The target is a winged helix-turn-helix transcriptional regulator from Entomospira.

Target sequence: MHDDYPEQALLMKAFCDESRLAILSKLKVGERCGCALLEELVISQSTLSHHMKILLASGVVQARKAGKWVYYSLDHTGLMRAKQYLNAYTMAAEQITLIEC

Starting minibinder: SGVLDDIRDMLKEKFPDFSDKELMNFIKKQKEKMKEDVKKVAEENGEEDEGEDDEVDDMLLLMYMQSQLKKDPDKVAKQIVAANQ

Predicted structure:
């Protein structure tokens, strides 16, 4: 397995902020129109844009343009990659061998 | 057409008296302002800017402009005028 710590860090960054977790939670119901999402969140537009850039760059959220509308949704592939990285640590923790001194 | 062209067309539909040049000038200024504001928020949050991706930035701008047109179209019109002075 190759070391891709920068990619892993970016992917985990999606979950390391309360505002980003709130955005992700609103997307659990399915695809959301961006303007509706902006209205539902009590944050500035520049703050939303900041978090959305991180979510999109991480691969956990995807965007779809349909005419003049932008829709956001959870990206299953990105979420599965995040899960796989965490699972590697979980598996290692399950295999801990105690060392006696 | 690109995402910026879609923003121009959306604004033209709402404000048909502005020229395409006026609308594109406003859109480009709004894009640069958004990029600066997002970078400032990233710094305030102790996070790195994720770099530039014009396609992502354009879609974020489209989302923002749709929200602003819904909330306060008169303010948007004033901003277009101001951008072209």

All structures and effects on binding described here come from computation, not experiment.

## Variant 1: positions 59 and 67

The binder's third helix takes two swaps, Met59 to Tyr and Ser67 to His. Met59 rests against target Ala63 and Val70, and Ser67 against target Leu38.

The variant ranks about level with the starting design, which stays. Both new rings keep the old contacts, with Tyr59 adding target Lys65 and His67 adding target Cys35. Extra contact alone seems not to be enough.

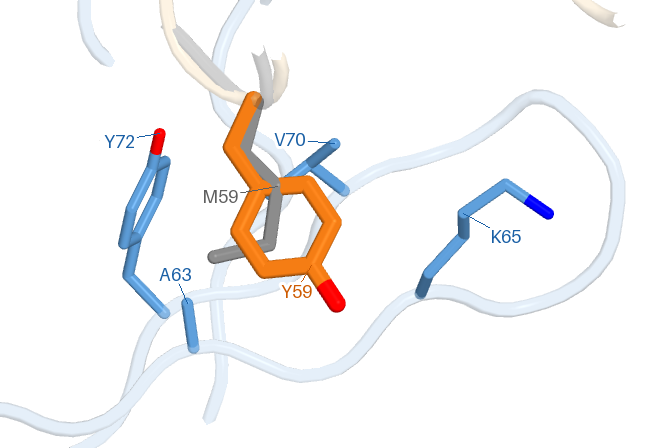
Binder Met59 (old, gray) to Tyr (new, orange), with target Ala63, Lys65, Val70 and Tyr72 in blue. The close-ups each come from a single predicted structure, whose polar contacts are dashed; only those that persist from model to model count as bonds in the text.

## Variant 2: positions 38 and 50

Next come binder Val38 to Leu, in the second helix, and Glu50 to Met, in the following loop. Val38 touches target Ser49 and His50, while Glu50 forms a salt bridge with target Lys13 and meets Ile54 and Ala57.

Predicted affinity hardly moves. Leu38 keeps valine's partners and Met50 lies against target Lys53 and Ile54, but the Lys13 bridge goes, as does one between binder Asp49 and target Lys53. New packing may offset those losses.

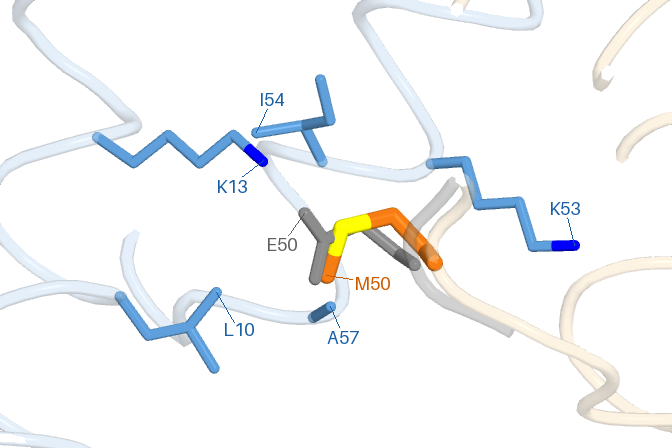
Binder Glu50 to Met, with target Lys13, Lys53, Ile54 and Ala57.

## Variant 3: positions 50 and 59

Binder Glu50 to Tyr again replaces the partner of target Lys13, while Met59 to Ile changes the residue on target Ala63 and Val70.

The ranking is essentially unchanged. Tyr50 touches target Leu10, Lys13 and Ile54, and Ile59 keeps only Val70. Binder Glu47 picks up a salt bridge to Lys13, possibly compensating for the missing acid.

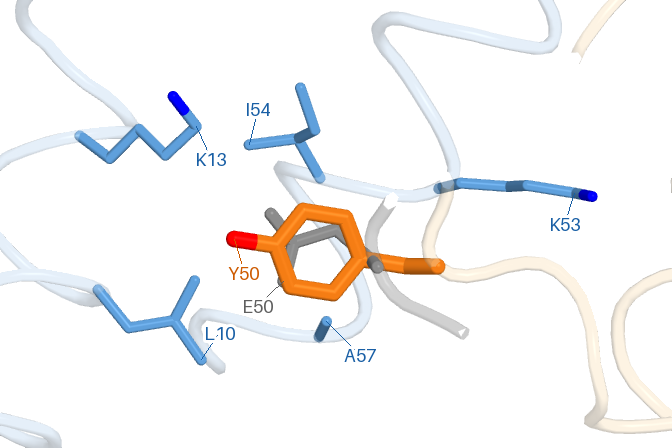
Binder Glu50 to Tyr, with target Leu10, Lys13 and Ile54.

## Variant 4: positions 3 and 47

The binder swaps are Val3 to Arg and Glu47 to Gln. Val3, in the first helix, touches target Lys65. Glu47, in the loop, bridges to target Arg20, hydrogen bonds to His50 and touches Lys13, close to the like charge of Asp17.

This variant ranks worse, and its pose is too uncertain to assign contacts. Losing the charge that pairs with Arg20 could be responsible, as could placing arginine beside Lys65.

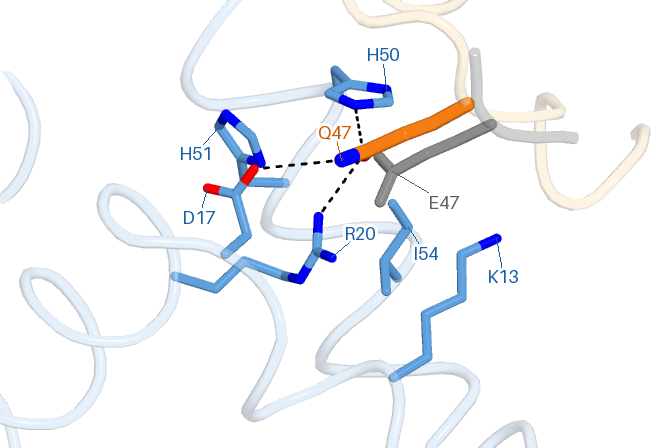
Binder Glu47 to Gln, with target Lys13, Asp17, Arg20 and His50.

## Variant 5: positions 47 and 64

Binder Glu47 to Lys reverses the charge facing target Asp17 and Arg20. Tyr64 to Phe removes a hydroxyl from the third-helix ring lying on target Gln45.

The modelled interface deteriorates. Phe64 still meets Gln45, and Lys47 pairs with Asp17, but it also sits near the positive Arg20. Binder Asp49 and Gly51 lose their bonds to target Lys53, suggesting that the reversal unsettles the loop.

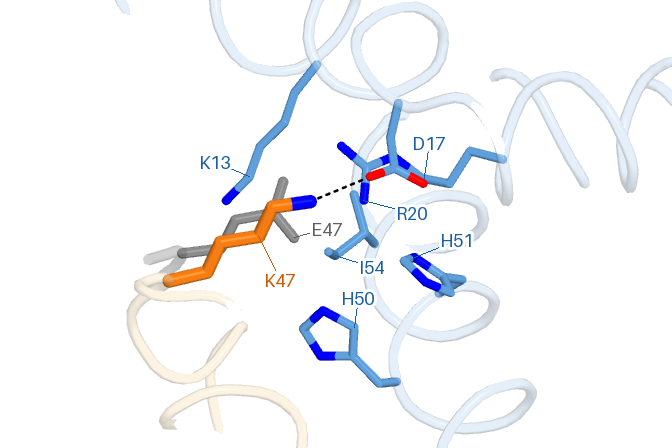
Binder Glu47 to Lys, with target Asp17, Arg20 and His50.

## Variant 6: positions 41 and 47

Binder Val41 to Gln alters a second-helix residue touching target Ser46, Thr47 and His50. Glu47 to Leu puts a hydrocarbon in place of the acid bonded to target Arg20 and His50.

The pair is expected to reduce affinity sharply, and no reliable pose emerges. Leucine can make neither of glutamate's polar bonds, a plausible cause, though Gln41 may contribute.

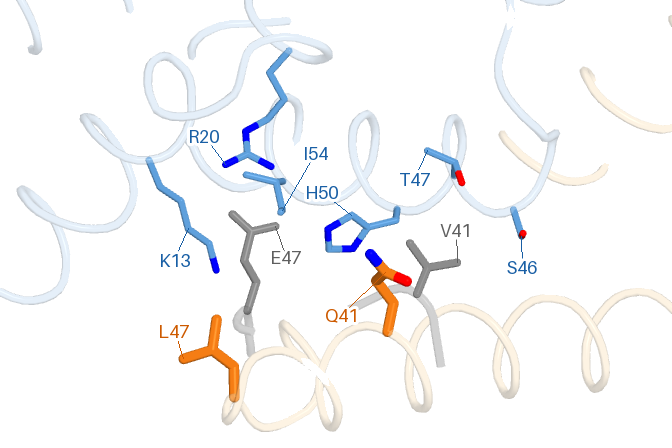
Binder Glu47 to Leu and Val41 to Gln, laid onto the earlier design's pose, with target Arg20, Ser46, Thr47 and His50.

## Variant 7: positions 36 and 64

Binder Glu36 to Ala changes a second-helix residue with no lasting target contact. Tyr64 to Gly removes the side chain resting on target Gln45.

The modelled interface improves, making this the best design so far, and both swaps carry forward. Ala36 makes no steady contact and Gly64 only grazes Gln45, but binder Gln68 now hydrogen bonds to that glutamine. Removing the ring may make room for this bond, although alanine could also help by favoring a helix.

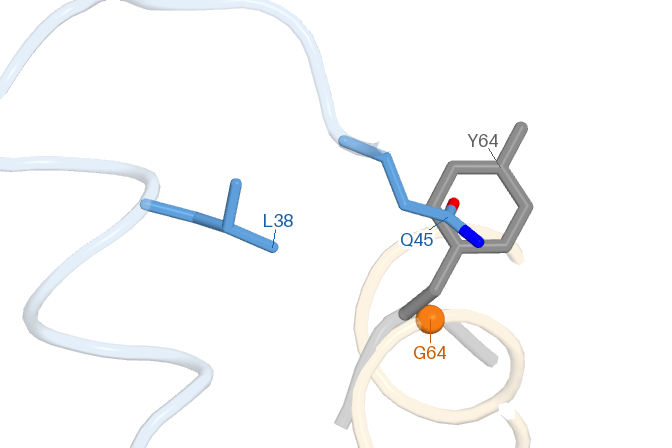
Binder Tyr64 to Gly, with target Leu38 and Gln45.

## Variant 8: positions 41 and 47

Two binder side chains get shorter, Val41 to Ala and Glu47 to Asp. In the best design so far, Val41 touches target Ser46 and His50, and Glu47 bonds to target Arg20 and His50.

The variant ranks about the same and is not kept. Asp47 preserves both bonds and adds a bridge to target Lys13, so charge appears to matter more than length. Ala41 touches only Ser46, while binder Ala42 and Asn45 engage target His50 and Asp17, respectively. Binder Val38 loses target Ser49.

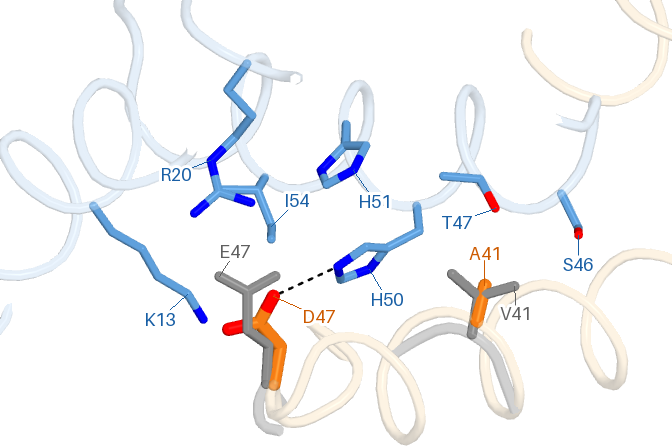
Binder Glu47 to Asp and Val41 to Ala, with target Lys13, Arg20, Ser46 and His50.

## Variant 9: positions 56 and 64

Val56 to Leu and Gly64 to Ile add bulk to the binder's third helix. Val56 only brushes target Lys53 and Leu56, as Gly64 does target Gln45.

This ranks worse. Both new side chains settle against those neighbors, but binder Gln66 loses its hydrogen bond to the backbone of target Lys68. The bulk may nudge the helix out of place.

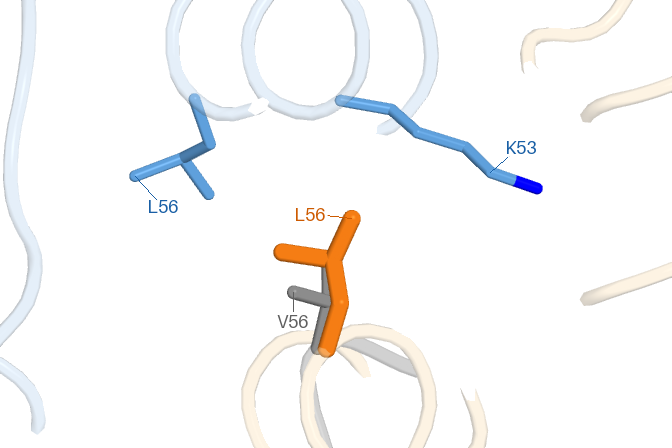
Binder Val56 to Leu, with target Lys53 and Leu56.

## Variant 10: positions 63 and 66

The same binder helix takes Met63 to Trp and Gln66 to Ser. Met63 nestles among target Gly34, Leu48 and Tyr72, while Gln66 bonds to the target's Lys68 backbone and touches Trp69.

The modelled interface deteriorates and the binder shifts. Trp63 lies against target Cys35 and Trp69, Ser66 has no steady partner, and the first helix loses contacts with target Lys65 and Lys68. Tryptophan may be too large for methionine's niche, and serine too short to reach the backbone.

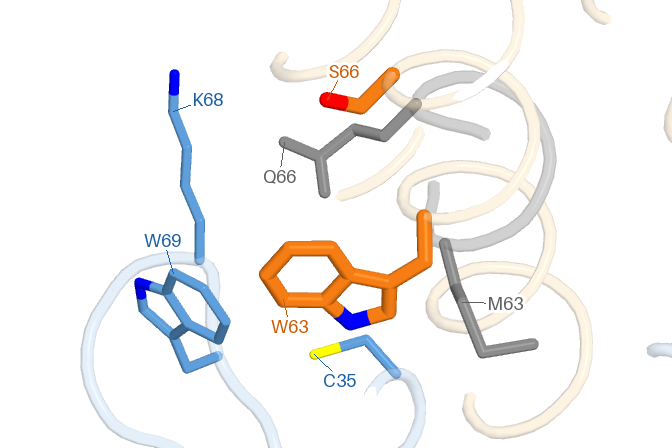
Binder Met63 to Trp and Gln66 to Ser, with the old binder laid onto the new pose beside target Cys35, Lys68 and Trp69.

## Variant 11: positions 13 and 50

Binder Glu13 to Val changes a first-helix residue that skims target Lys68. Glu50 to Leu replaces the acid contacting target Lys13, Ile54 and Ala57.

Little change in affinity is expected. Val13 has no stable contact and Leu50 keeps only Ile54, so neither glutamate looks essential.

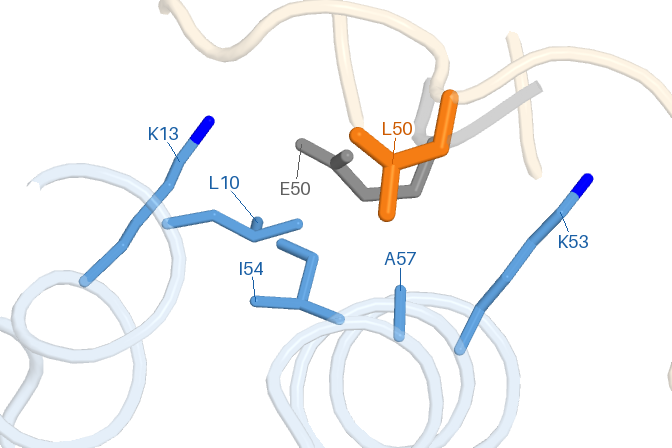
Binder Glu50 to Leu, with target Lys13, Ile54 and Ala57.

## Variant 12: positions 10 and 64

Here the binder gets Met10 to Arg and Gly64 to Leu. Met10, in the first helix, lies along target Lys68, and Gly64 scarcely reaches target Gln45.

Together they are expected to reduce affinity. Arg10 still touches Lys68 but brings a like charge, and Leu64 leans on Gln45. Binder Ser67 gains a hydrogen bond to Gln45, yet binder Leu60 and Leu62 lose target Ser49 and Lys68, respectively. Repulsion and crowding are both plausible.

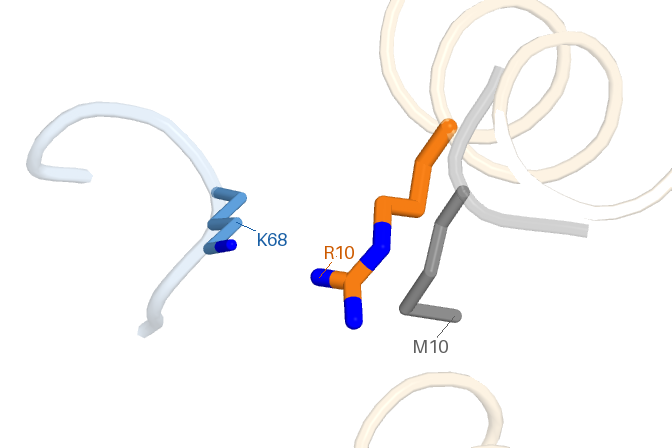
Binder Met10 to Arg, with target Lys68.

## Variant 13: positions 38 and 66

Binder Val38 to Ala trims the side chain on target Ser49 and His50. Gln66 to Met removes the amide bonded to the target's Lys68 backbone.

The variant ranks far worse. In a shifted pose, Ala38 meets target Ser46, Met66 touches only target Trp69, and binder Val3 and Asp6 let go of target Lys65. Two separate anchors have probably been loosened at once.

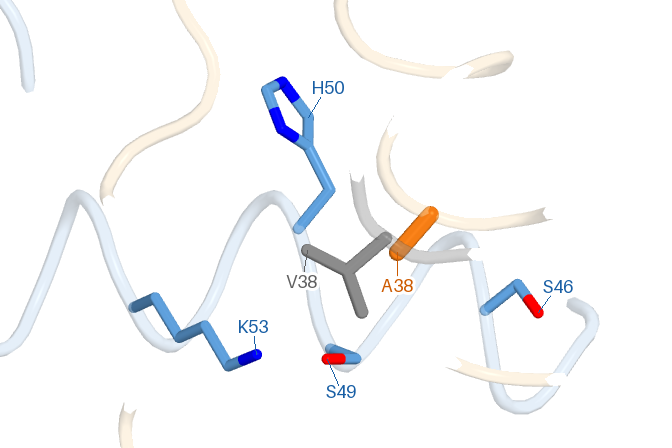
Binder Val38 to Ala, with target Ser46, Ser49 and His50.

## Variant 14: positions 3 and 38

Binder Val3 to Glu changes a contact with target Lys65, and Val38 to Leu enlarges the residue on target Ser49 and His50.

The modelled interface deteriorates. Both positions keep their partners, and binder Glu50 slips off target Ala57, which explains little. Leu38 was tolerated in variant 2, so suspicion leans toward Glu3, though neither swap is tested alone.

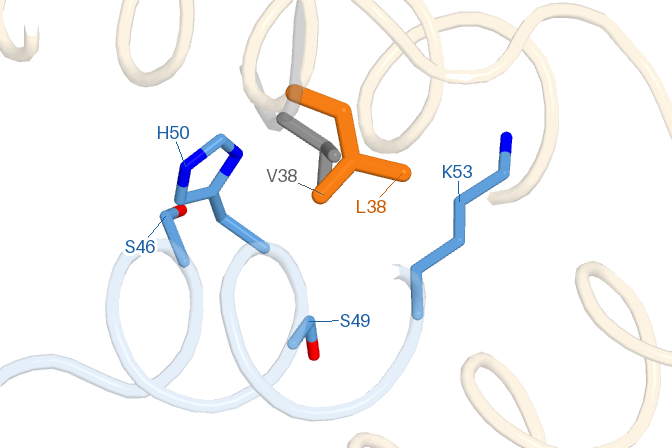
Binder Val38 to Leu, with target Ser46, Ser49 and His50.

## Variant 15: positions 10 and 41

The binder swaps are Met10 to Glu and Val41 to Tyr. Met10 rests on target Lys68, and Val41 on target Ser46 and His50.

This combination ranks worse. Despite its opposite charge, Glu10 hardly contacts Lys68. Tyr41 meets target Thr47 and His50 and hydrogen bonds to His51, but the binder loop loses contacts with target Lys13 and Ala57. Lost methionine packing or the ring's bulk could outweigh the new bond.

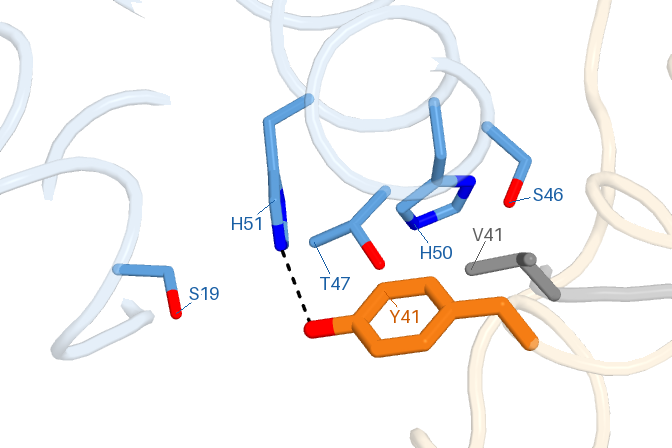
Binder Val41 to Tyr, with target Ser46, Thr47, His50 and His51.

## Variant 16: positions 54 and 64

Binder Asp54 to Glu lengthens a third-helix residue with no steady target partner. Gly64 to Tyr restores the original ring where glycine grazes target Gln45.

The swaps are expected to reduce affinity. Glu54 remains unengaged, and Tyr64 rests on Gln45 again. Since the other swap is conservative, the ring is the likelier cause, in line with the isoleucine and leucine variants here.

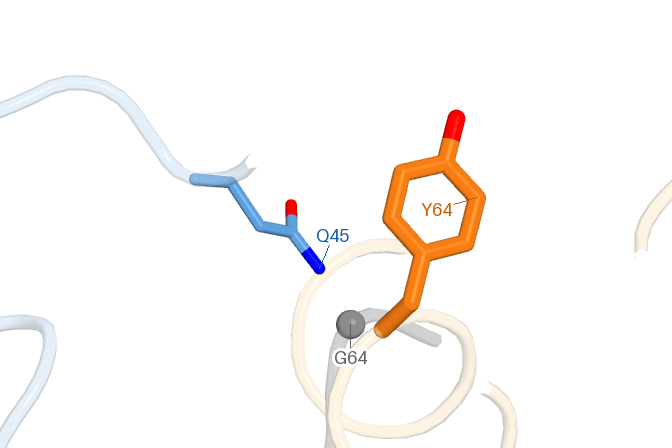
Binder Gly64 to Tyr, with target Gln45.

## Variant 17: positions 38 and 42

Val38 to Lys and Ala42 to Ser make the binder's second helix more polar. Val38 sits on target Ser49 and His50, and Ala42 just reaches that histidine.

The result ranks far worse, with no dependable pose to inspect. A long, positive side chain may fit poorly on this patch near target Lys53, but the serine's share is unknown.

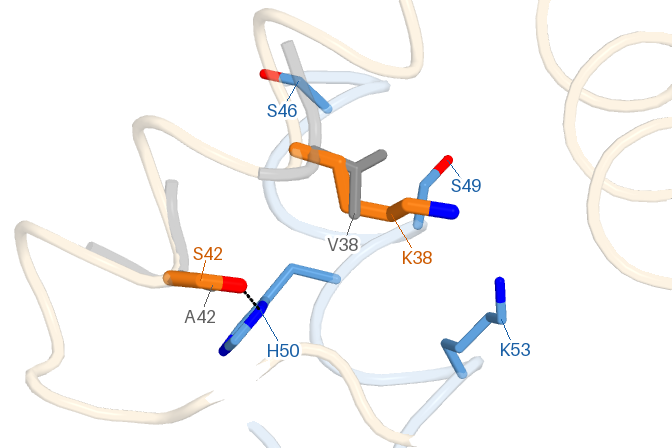
Binder Val38 to Lys and Ala42 to Ser, with target Ser49, His50 and Lys53.

## Variant 18: positions 42 and 66

Binder Ala42 to Gln is paired with Gln66 to Met. Ala42 lightly touches target His50, while Gln66 contacts target Trp69 and bonds to the Lys68 backbone.

The modelled interface deteriorates. Gln42 still only brushes His50, Met66 keeps just Trp69, and the binder shifts, losing contacts with target Lys65. All three variants replacing Gln66 move this way, suggesting that its hydrogen bond helps set the pose.

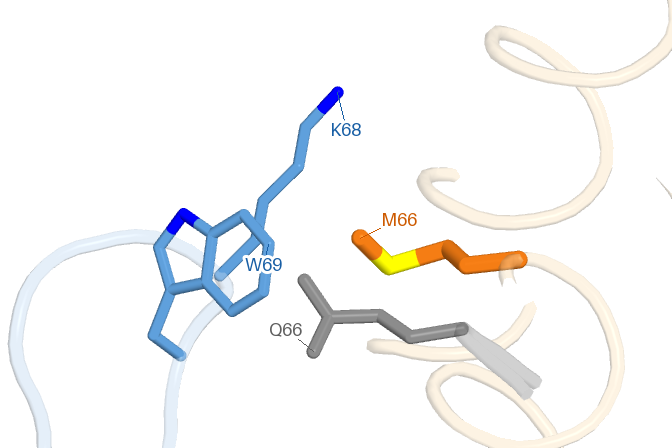
Binder Gln66 to Met, with target Lys68 and Trp69.

## Variant 19: positions 2 and 41

Binder Gly2 to Lys changes a first-helix position with no regular target contact. Val41 to Ala shortens the residue on target Ser46 and His50.

The pair is expected to enhance affinity, and both swaps are kept. Lys2 finds no steady partner, and Ala41 retains Ser46. Binder Ala42 now rests on His50 and binder Asn45 hydrogen bonds to target Asp17, though binder Glu47 loses target Lys13. Alanine may let the helix sit closer, but the same gains brought no net benefit in variant 8, so Lys2 or the choice of acid at position 47 may matter too.

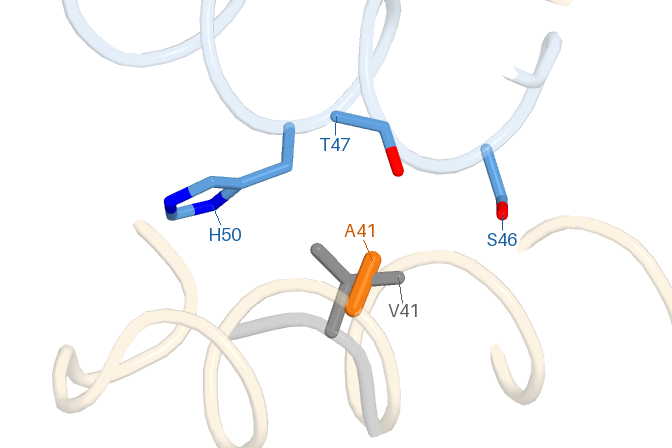
Binder Val41 to Ala, with target Ser46, Thr47 and His50.

## What the predictions favor

Variant 19 is the best design overall, carrying Gly2 to Lys, Glu36 to Ala, Val41 to Ala and Tyr64 to Gly. It ranks far better than the start, and its interface is predicted with confidence.

Final sequence: SKVLDDIRDMLKEKFPDFSDKELMNFIKKQKEKMKADVKKAAEENGEEDEGEDDEVDDMLLLMGMQSQLKKDPDKVAKQIVAANQ

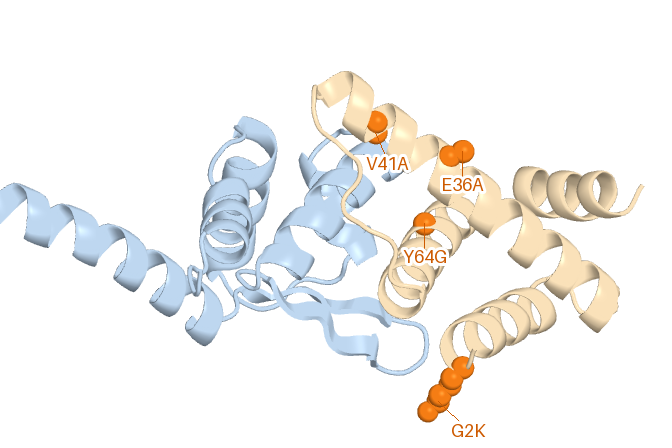
The final complex, with the target pale blue, the binder pale orange and side chains that differ from the start as orange spheres.

On the binder's third helix, the predictions favor hydrophobic residues at 59, 60, 62 and 63, covering target Leu48, Met52, Val70 and their neighbors. Beside them, they favor glutamine at 66 for the target's Lys68 backbone and glycine at 64, opposite target Gln45. In the first helix, binder Val3, Asp6 and Met10 hold target Lys65 and Lys68 through packing and a salt bridge.

The second helix does best with valine at 38 and small residues at 41 and 42, facing target Ser46, Ser49 and His50. An acid at binder position 47 suits target Arg20 and His50, while binder Asp49 and Asp57 pair with target Lys53. Binder position 50 is more forgiving.

Because the swaps came in pairs, individual blame remains tentative. Still, the predictions argue against removing the binder's acid at 47, replacing Gln66, adding bulk at 63 or 64, putting alanine or lysine at 38, or charging positions 3 and 10, even when a nearby target lysine makes an acid look attractive.